The target was lactate dehydrogenase from Epilithonimonas.

Target sequence: MKVIIYNISQDTKKSLALLNRKKHKITIITDPLKDNNMHFSDEKDAVICDETSISPSIVGKLNSFGVKYLILRSMKQLPLQLANSEYHGLKCSKIEIDDSGSEAFQMIKILDAWQAESMT

Starting nanobody (VHH), numbered sequentially along the chain: EVQLVESGGGLVQAGGSLRLSCAASGFTISDYTMYWYRQAPGKEREWVAAIRPSGSTYYADSVKGRFTISRDNSKNTVYLQMNSLKPEDTAVYYCNVLLQLDYIDPKLYWGQGTQVTVSS

Here is the predicted structure of the unmutated complex.
């Protein structure tokens, strides 16, 4: 899949390079998702961003760009991961921002699951 | 070497028109989405317009119907036609490209900018 990721650490970026192994085409933007940089999501399949960056207006624009999947990064301890949840027409999941760098593994696991699901 | 060189800026009265050019070298513009941004004094850079590899275009709400992005692939040049200019369009205008040479780590390239000043 074509994936864009906003506002991740250098450790997460490094882990993604190792774990992804050319599976998904990943674009990384160092700044948080906002109106000024969301156009980079144009024609991407999946967006990964901070939960605090999302609004109904931003989701509507992501949908107009052809985005189908959304992973929200949360500072909170997640009680449950909401796989296959719908959020304004996007498939949505949440992951916890983790200082240990486990974010990259969770991202790749979710992206792989969605890619496999879309083939059925 | 990747270079982007903007030109065509100047002083114009409100309601007037200008055409900006962005001459690109070191890559083929038709392979990537090309962008125009602007930055007014004391403000963040804001996205203005984009042209996709397909040739389809999209715009920021503040410039829709007034600005047109286009390109000439034989000259490796992108254009911004600005009509019905307003004082609030006063800014330095930049062209920009995000080149992705591998699966992670794209590089963001900017031109030096061209000044547009719209007098009332």
């Amino acid at each position: 899949m074509k994936v864009i990721i906003y506002n991740i650490s250098q450790d997460t970026k490094k882990s993604l390079a190792l774990l992804n192994r050319k599976k998904h085409k990943i674009t990384i933007i160092t700044d948080p998702l906002k109106d000024n940089n969301m156009h980079f999501s144009d024609e991407k399949d999946a967006v990964i961003c901070d939960e605090t960056s999302i609004s109904p207006s931003i989701v509507g624009k992501l949908n107009s760009f052809g985005v189908k999947y959304l992973i929200l990064r949360s500072m909170k301890q997640l009680p449950l991961q909401l796989a296959n949840s719908e959020y304004h027409g996007l498939k949505c999941s949440k992951i916890e921002i983790d200082d240990s760098g486990s974010e990259a593994f969770q991202m790749i696991k979710i992206l792989d699951a969605w890619q496999a699901e879309s083939m059925t | 070497e990747v270079q982007l060189v903007e030109s065509g800026g100047g002083l114009v009265q409100a309601g007037g028109s200008l055409r900006l050019s962005c001459a690109a070298s070191g890559f083929t513009i038709s392979d990537y989405t090309m962008y125009w941004y602007r930055q007014a004094p004391g403000k963040e850079r804001e996205w203005v317009a984009a042209i996709r590899p397909s040739g389809s275009t999209y715009y920021a709400d503040s410039v829709k119907g007034r600005f047109t992005i286009s390109r000439d692939n034989s000259k490796n040049t992108v254009y911004l036609q600005m009509n019905s200019l307003k004082p609030e369009d006063t800014a330095v205008y930049y062209c920009n490209v995000l080149l992705q040479l591998d699966y992670i780590d794209p590089k963001l390239y900017w031109g030096q900018g061209t000044q547009v000043t719209v007098s009332s």

All structures and binding changes described here were computed rather than measured, and reflect the interface predicted for each variant.

## Variant 1: positions 35 and 103

The model suggested that mutating binder Tyr35 to Trp in CDR1 and Tyr103 to Glu in CDR3 left affinity lower than in the starting sequence. One mutation enlarged an aromatic ring, and the other replaced a ring with a negative charge. Neither nanobody could be placed reliably on the target, so no contacts explained the decline. The starting sequence remained the parent sequence, the best design so far.

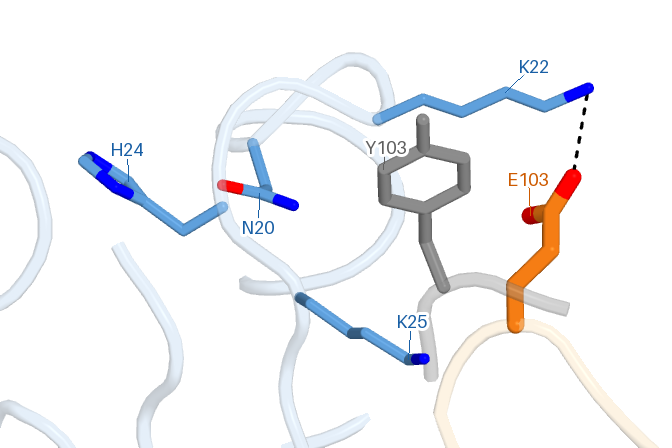
Binder Tyr103 to Glu, with the old side chain in gray, the new one in orange, and target Asn20, Lys22, His24 and Lys25 in blue. Here and below, any dashes link polar atoms that lie close in one sampled model; the description keeps to bonds found in a majority of the models.

## Variant 2: positions 58 and 98

Mutating binder Tyr58 to Ile in CDR2 and Leu98 to Ile in CDR3 was expected to weaken binding. Both mutations introduced a β-branched aliphatic side chain. The nanobody's orientation on the target was still uncertain, leaving the result without a structural explanation, and neither mutation was kept.

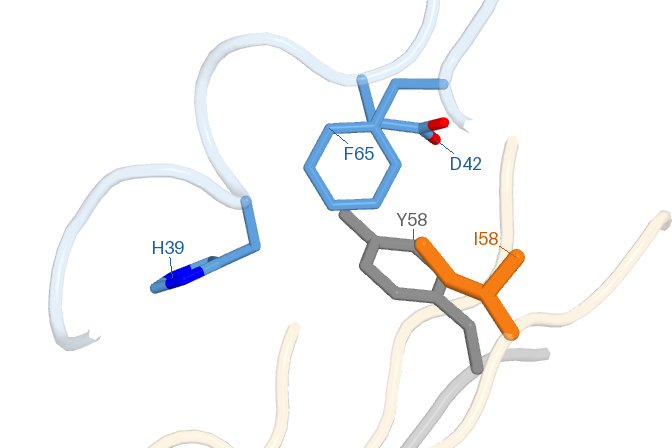
Binder Tyr58 to Ile, with target His39, Asp42 and Phe65.

## Variant 3: positions 106 and 108

Against the parent sequence, the CDR3 mutations Pro106 to Asn and Leu108 to Met were computed to give far better binding. A well-defined complex now emerged. Binder Asn106 lay against target strand residues Thr27 and Ile28 and hydrogen-bonded to the Ile28 backbone, while binder Met108 rested on target Phe40.

Proline constrains a loop and cannot donate a hydrogen bond, so asparagine plausibly helped CDR3 engage the strand. Flexible methionine also suits an aromatic surface, and the two contributions could not be separated. Both mutations were carried forward.

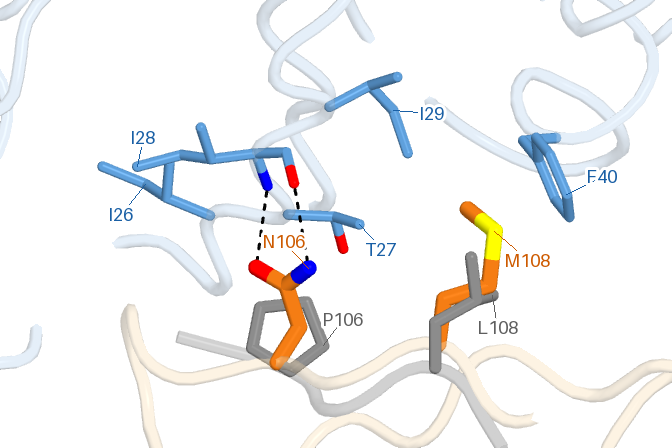
Binder Pro106 to Asn and Leu108 to Met, with target Ile26, Thr27, Ile28, Ile29 and Phe40.

## Variant 4: positions 103 and 106

The variant carrying Tyr103 to Asn and Asn106 to Leu in CDR3 had far lower predicted affinity than the parent sequence. In the parent, binder Tyr103 lay against target Lys22 and Lys25, with a main-chain hydrogen bond to the backbone of target Ile26. The variant had no reliable binding mode. Leucine cannot reproduce the side-chain hydrogen bonding of Asn106, and asparagine offers the lysines less surface than tyrosine, so either loss may have been responsible. Both mutations were dropped.

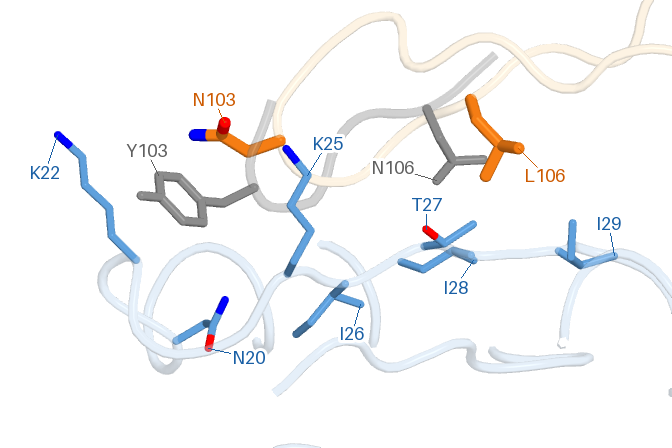
Binder Tyr103 to Asn and Asn106 to Leu, with target residues including Lys22, Lys25, Thr27 and Ile28.

## Variant 5: positions 104 and 106

Upon mutation of Ile104 to Val and Asn106 to Phe in CDR3, the complex was predicted to form far less readily. Binder Ile104 had occupied a largely nonpolar patch between a target helix (Lys13, Leu16, Ala17) and strand (Ile26, Ile28). The variant could not be positioned with confidence. Valine removed only one carbon, whereas phenylalanine replaced a hydrogen-bonding amide with a bulky ring, making position 106 the likelier cause. The parent sequence was retained.

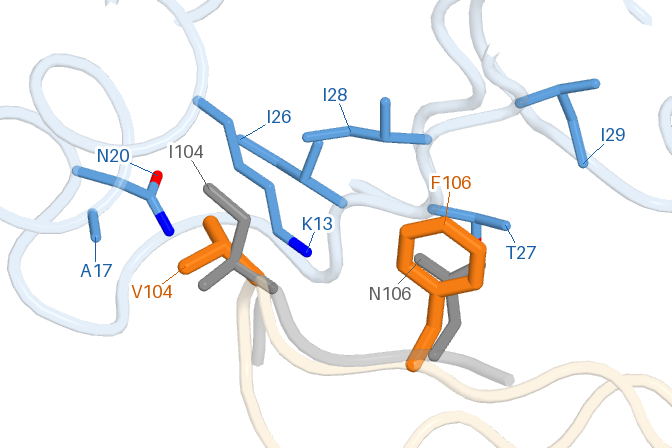
Binder Ile104 to Val and Asn106 to Phe, with target residues including Lys13, Ala17, Ile26, Thr27 and Ile28.

## Variant 6: positions 35 and 104

Modelling suggested that Tyr35 to Ser in CDR1 and Ile104 to Val in CDR3 left affinity higher than before. Binder Tyr35 had contacted target His39 and Phe40, whereas Ser35 only grazed His39. Binder Val104 kept target Leu16, Ala17 and Ile26, gave up Lys13 and Ile28, and gained Asn20.

Elsewhere, binder Arg45 gained a backbone hydrogen bond to target Asn36, and binder Tyr58 and Tyr103 reached target His39 and Lys23, respectively. The smaller side chains may have let the surfaces settle together more comfortably, although neither could be credited alone. Both entered the parent sequence.

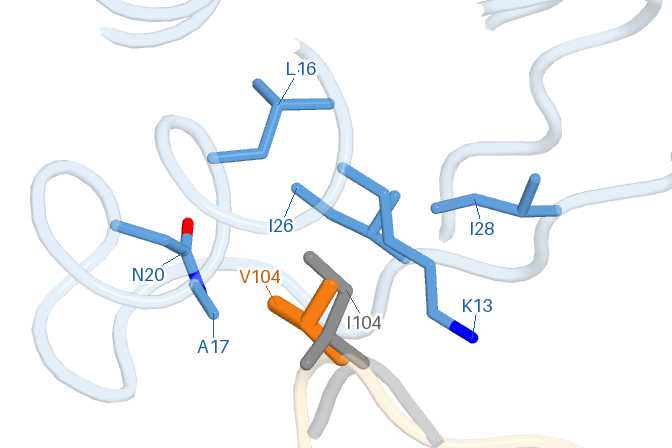
Binder Ile104 to Val, with target Lys13, Leu16, Ala17, Asn20, Ile26 and Ile28.

## Variant 7: positions 100 and 103

The CDR3 mutations Gln100 to Leu and Tyr103 to Asn were expected to weaken binding greatly. Binder Gln100 had hydrogen-bonded to target Thr27 and the Ile26 backbone; leucine retained only packing against Thr27. Binder Asn103 formed hydrogen bonds to target Asn20 and the backbones of Ala17 and Lys22, but lost contact with Lys23 and Lys25 and the main-chain pairing with Ile26.

Detachment from the strand edge probably outweighed the gains, which included a salt bridge between binder Asp102 and target Lys22. The variant was discarded.

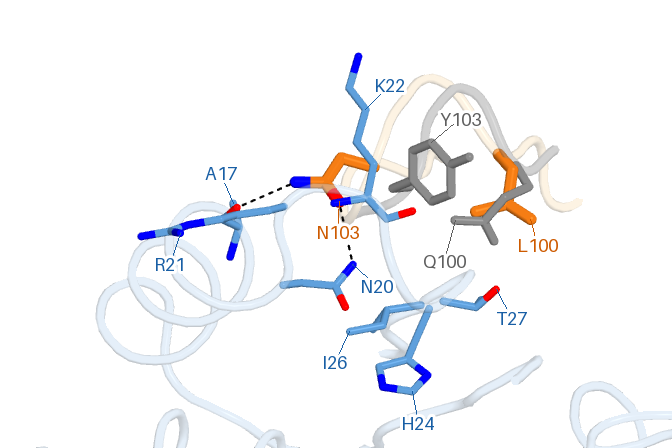
Binder Gln100 to Leu and Tyr103 to Asn, with target residues including Ala17, Asn20, Lys22, Ile26 and Thr27.

## Variant 8: positions 35 and 100

Relative to the parent sequence, Ser35 to Thr in CDR1 and Gln100 to Met in CDR3 gave worse computed binding. Binder Thr35 met target His39 more fully than serine had. Binder Met100 spread across target Lys25, Ile26 and Thr27 but lacked the glutamine's hydrogen bonds. As with leucine, nonpolar contact appeared a poor substitute for an amide facing the strand backbone. Neither mutation was kept.

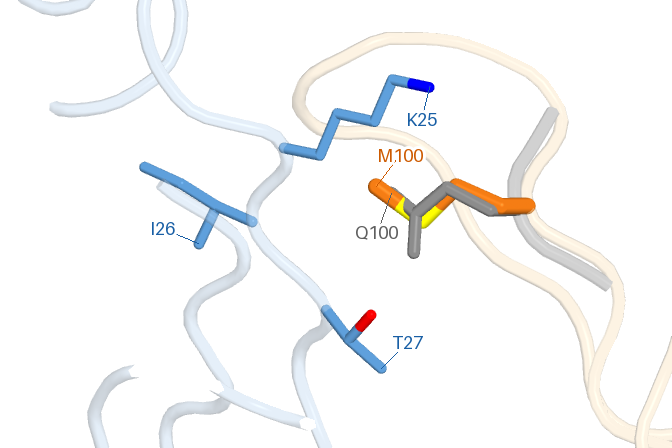
Binder Gln100 to Met, with target Lys25, Ile26 and Thr27.

## Variant 9: positions 58 and 98

With Tyr58 to Phe in CDR2 and Leu98 to Phe in CDR3, predicted affinity fell far below that of the parent sequence. Binder Phe58 still contacted target His39, Asp42 and Phe65 but, lacking the hydroxyl, lost the hydrogen bond to the His39 backbone. Binder Phe98 added target Ile29 to the leucine's contacts with Thr27 and Phe40. The lost bond, or crowding by the larger ring between strand and helix, could account for the decline. The parent sequence stood.

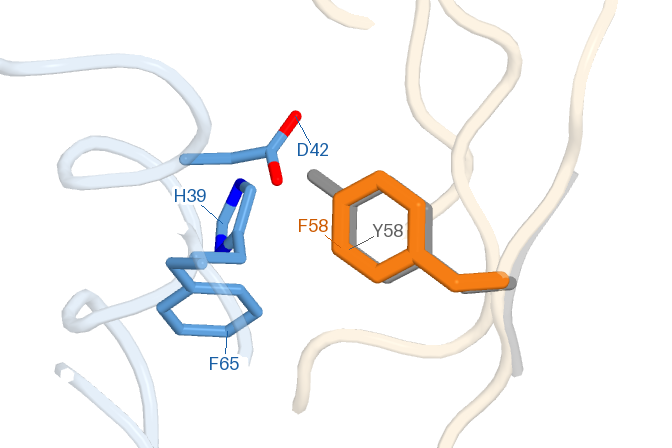
Binder Tyr58 to Phe, with target His39, Asp42 and Phe65.

## Variant 10: positions 98 and 104

Upon mutation of Leu98 to Phe and Val104 to Gln in CDR3, the modelled complex formed far less readily. No dependable arrangement of the two proteins remained. Glutamine would bring a longer, polar side chain to the patch around target Leu16, Ala17 and Ile26 that valine had covered, perhaps compounding any crowding by binder Phe98. Both mutations were rejected.

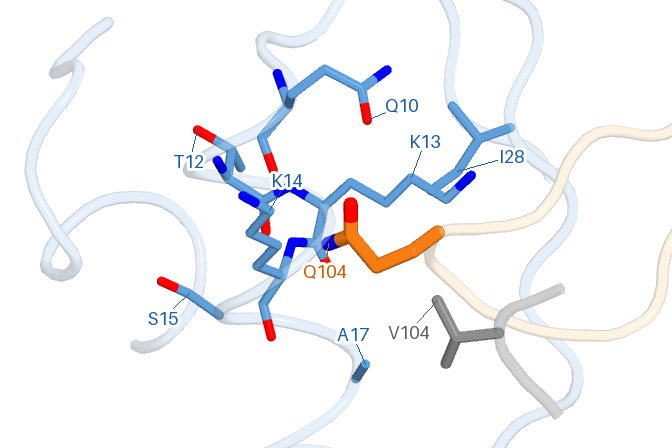
Binder Val104 to Gln, with the variant superimposed on the parent's pose, and target residues including Lys13, Ala17 and Ile28.

## Variant 11: positions 58 and 98

The model indicated that Tyr58 to Val in CDR2 and Leu98 to Ser in CDR3 left affinity lower than before. Binder Val58 made no persistent target contact, and Ser98 lost target Phe40 and only brushed Thr27. Binder Tyr37 also lost its hydrogen bonds to target Asn36 and His39, although binder Asn96 and Trp110 gained contact with target Phe40. The shorter side chains probably left too much surface uncovered, and neither was carried forward.

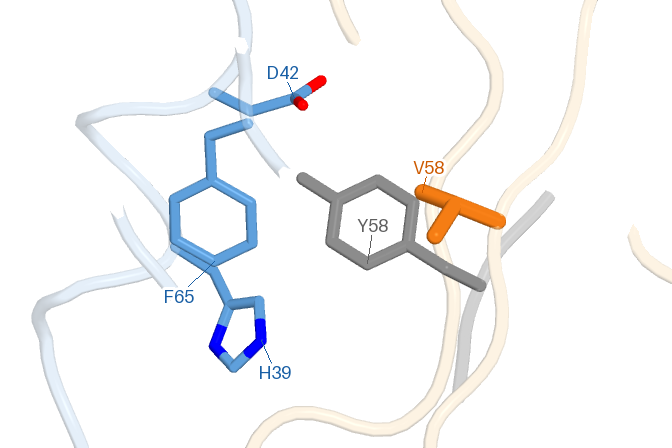
Binder Tyr58 to Val, with target His39, Asp42 and Phe65.

## Variant 12: positions 58 and 98

Mutating Tyr58 to Ile in CDR2 and Leu98 to Ile in CDR3 was expected to strengthen binding. Binder Ile58 retained only target Asp42, and binder Ile98 only target Phe40, which framework Trp110 now also contacted. Binder Tyr37 lost its interactions with target Asn36 and His39.

Better nonpolar packing around Phe40 may have helped, but the contacts, mostly losses, did not clearly explain the gain. The same pair had been unfavorable in variant 2, so its effect depended on the surrounding sequence. Both mutations joined the parent sequence.

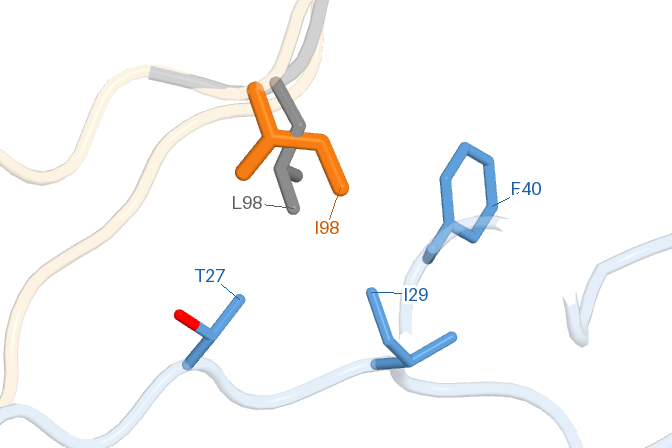
Binder Leu98 to Ile, with target Thr27, Ile29 and Phe40.

## Variant 13: positions 58 and 103

Compared with the parent sequence, Ile58 to Val in CDR2 and Tyr103 to Lys in CDR3 gave roughly equivalent computed binding. Binder Val58 lost steady contact with target Asp42. Binder Lys103 gave up target Lys23 and Lys25 but kept Lys22 and the main-chain hydrogen bond with Ile26, while binder Gln100 picked up target Lys25. This suggested that backbone pairing at position 103 mattered more than the aromatic ring. The parent sequence was unchanged.

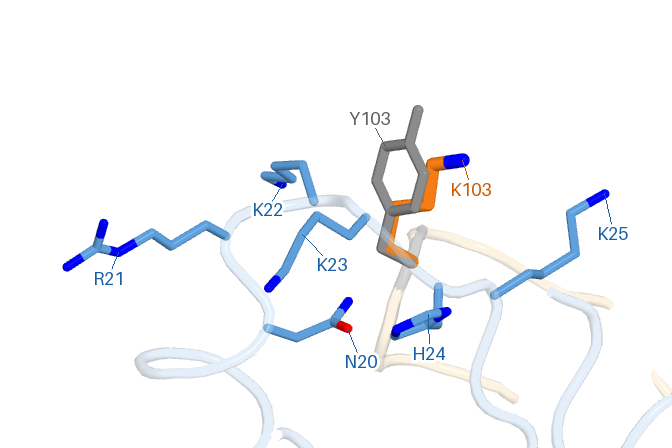
Binder Tyr103 to Lys, with target residues Asn20 through Lys25.

## Variant 14: positions 52 and 98

The variant combining Arg52 to Tyr in CDR2 with Ile98 to Met in CDR3 had lower predicted affinity than the parent sequence. Binder Arg52 had formed a salt bridge with target Asp42 and lain against Glu43. Tyrosine contacted target His39 and Asp42 and hydrogen-bonded to the His39 backbone, but offered this acidic patch no positive charge. Binder Met98 extended beyond target Phe40 to Thr27 and Ile29, as phenylalanine had. Lost charge pairing was a plausible cause, though it was not isolated. Neither mutation was kept.

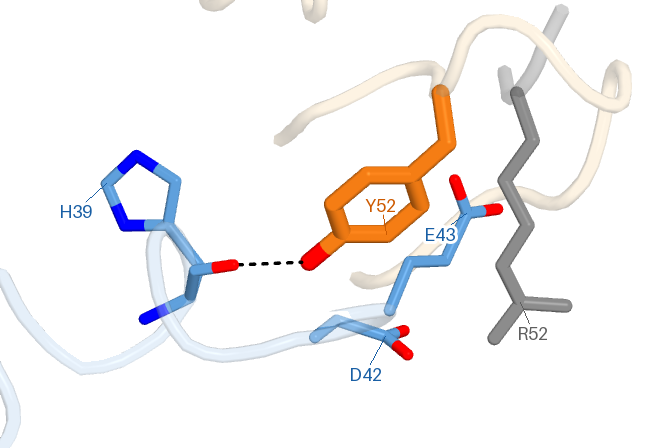
Binder Arg52 to Tyr, with target His39, Asp42 and Glu43.

## Variant 15: positions 103 and 106

Upon mutation of Tyr103 to Lys and Asn106 to Val in CDR3, the complex was predicted to form much less readily, and its geometry became uncertain. Because binder Lys103 had been tolerated in variant 13, position 106 was the more probable cause. Like leucine and phenylalanine, valine has no side-chain group that can hydrogen-bond to the backbone of target Ile28. The variant was set aside.

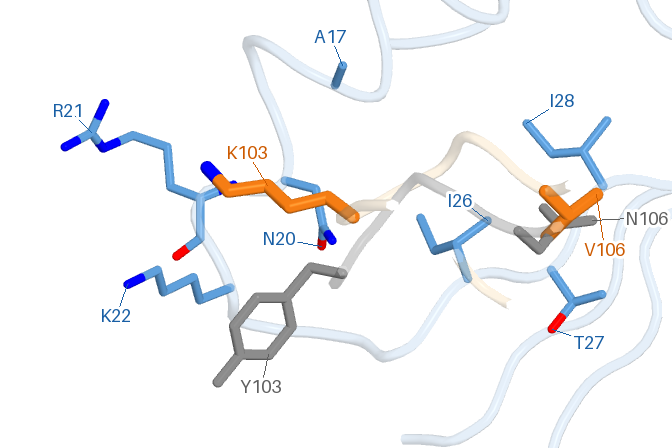
Binder Tyr103 to Lys and Asn106 to Val, with target residues including Lys22, Ile26, Thr27 and Ile28.

## Variant 16: positions 96 and 105

The model suggested that Asn96 to Ile and Asp105 to Ile in CDR3 lowered affinity. Before and after mutation, binder residue 96 rested against target Phe40, and residue 105 made only marginal contact with target Ile26. Binder Trp110 lost target Phe40, while binder Ser35 and Tyr37 gained hydrogen bonds to target His39. These mixed changes offered no clear explanation, although a mostly unburied isoleucine at 105 may have been unfavorable. The parent sequence was retained.

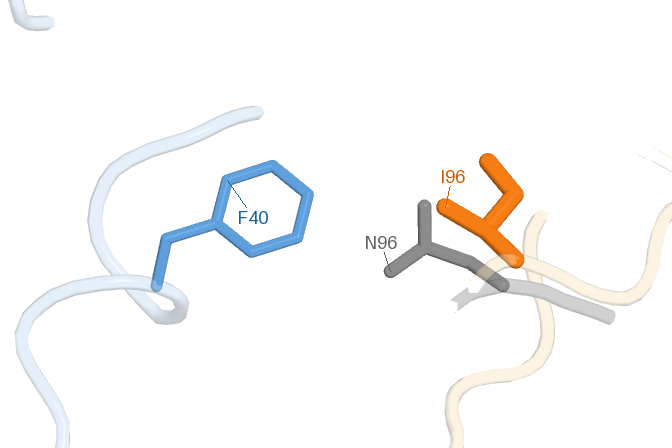
Binder Asn96 to Ile, with target Phe40.

## Variant 17: positions 58 and 104

Mutating Ile58 to His in CDR2 and Val104 to Ile in CDR3 was expected to weaken binding. Binder His58 scarcely reached target Asp42, against which isoleucine had packed. Binder Ile104 gained target Ile28 but lost Asn20. The result agreed with variant 6 in suggesting that valine fitted this patch better, although a second mutation accompanied both comparisons. Neither change was adopted.

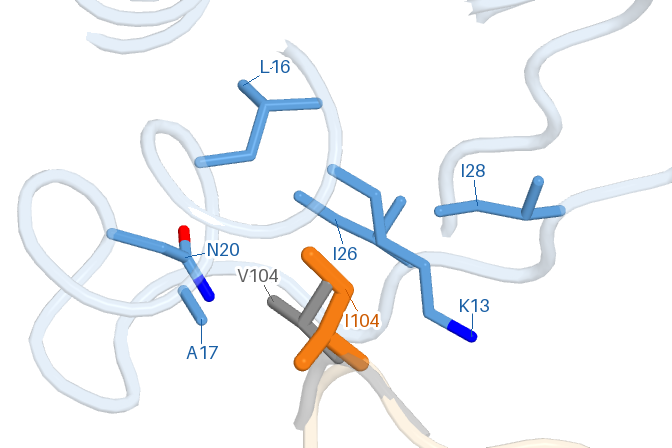
Binder Val104 to Ile, with target Lys13, Leu16, Ala17, Asn20, Ile26 and Ile28.

## Variant 18: positions 98 and 103

Against the parent sequence, Ile98 to Pro and Tyr103 to Glu in CDR3 were computed to give far worse binding. The nanobody no longer had a trustworthy placement. Proline may have distorted the base of CDR3, where isoleucine had met target Phe40. Glutamate might seem suited to target Lys22, Lys23 and Lys25, but any attraction was apparently insufficient, and its own effect remained unresolved. Both mutations were dropped.

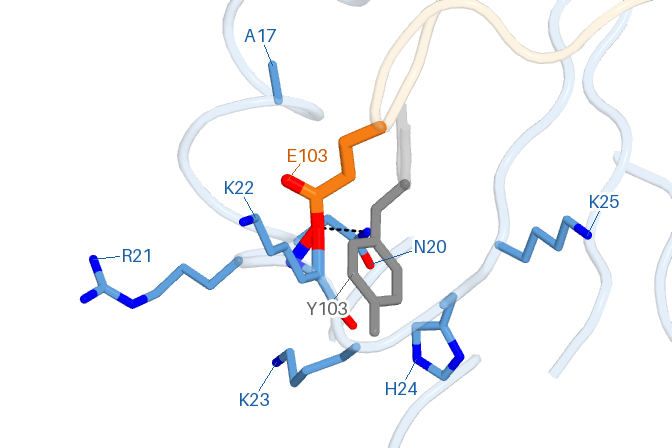
Binder Tyr103 to Glu, with target Ala17 and residues Asn20 through Lys25.

## Final design and target preferences

Variant 12 was the best design overall, with a confidently modelled interface and far better predicted binding than the start. It carried Tyr35 to Ser, Tyr58 to Ile, Leu98 to Ile, Ile104 to Val, Pro106 to Asn and Leu108 to Met.

Final sequence: EVQLVESGGGLVQAGGSLRLSCAASGFTISDYTMSWYRQAPGKEREWVAAIRPSGSTIYADSVKGRFTISRDNSKNTVYLQMNSLKPEDTAVYYCNVILQLDYVDNKMYWGQGTQVTVSS

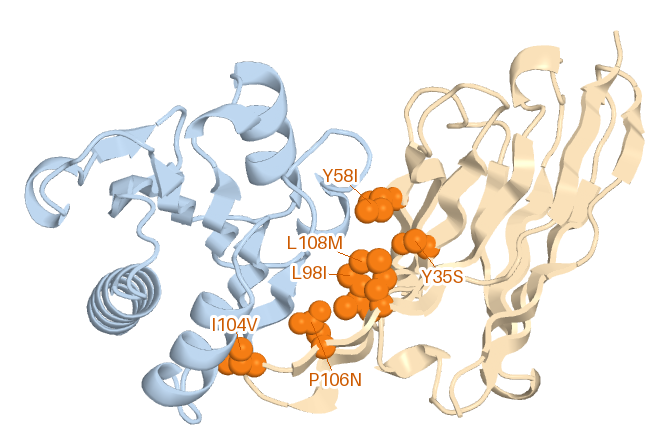
The whole final complex, with the target in pale blue, the binder in pale orange, and side chains that differ from the start as orange spheres.

The predictions favored a CDR3 that hydrogen-bonded along the target strand from Ile26 to Ile28, using amide side chains at binder positions 100 and 106 and the main chain at 103, where tyrosine or lysine served. Beside this, they favored a compact hydrophobic residue, binder Val104, against target Leu16, Ala17, Asn20 and Ile26.

Target Phe40 was best surrounded by a mostly nonpolar cluster of binder Tyr37, Asn96, Ile98, Met108 and Trp110. At target Asp42, the predictions favored the positive charge of binder Arg52, with Ile58 alongside. Framework Trp47 against target His39, and a hydrogen bond from framework Glu44 to target Asn36, completed the interface.

The predictions disfavored nonpolar replacements at binder positions 100 and 106, glutamine at 104, loss of the charge at 52, and phenylalanine, methionine, serine or proline at 98. Because every variant combined two mutations, these single-position preferences remain inferences.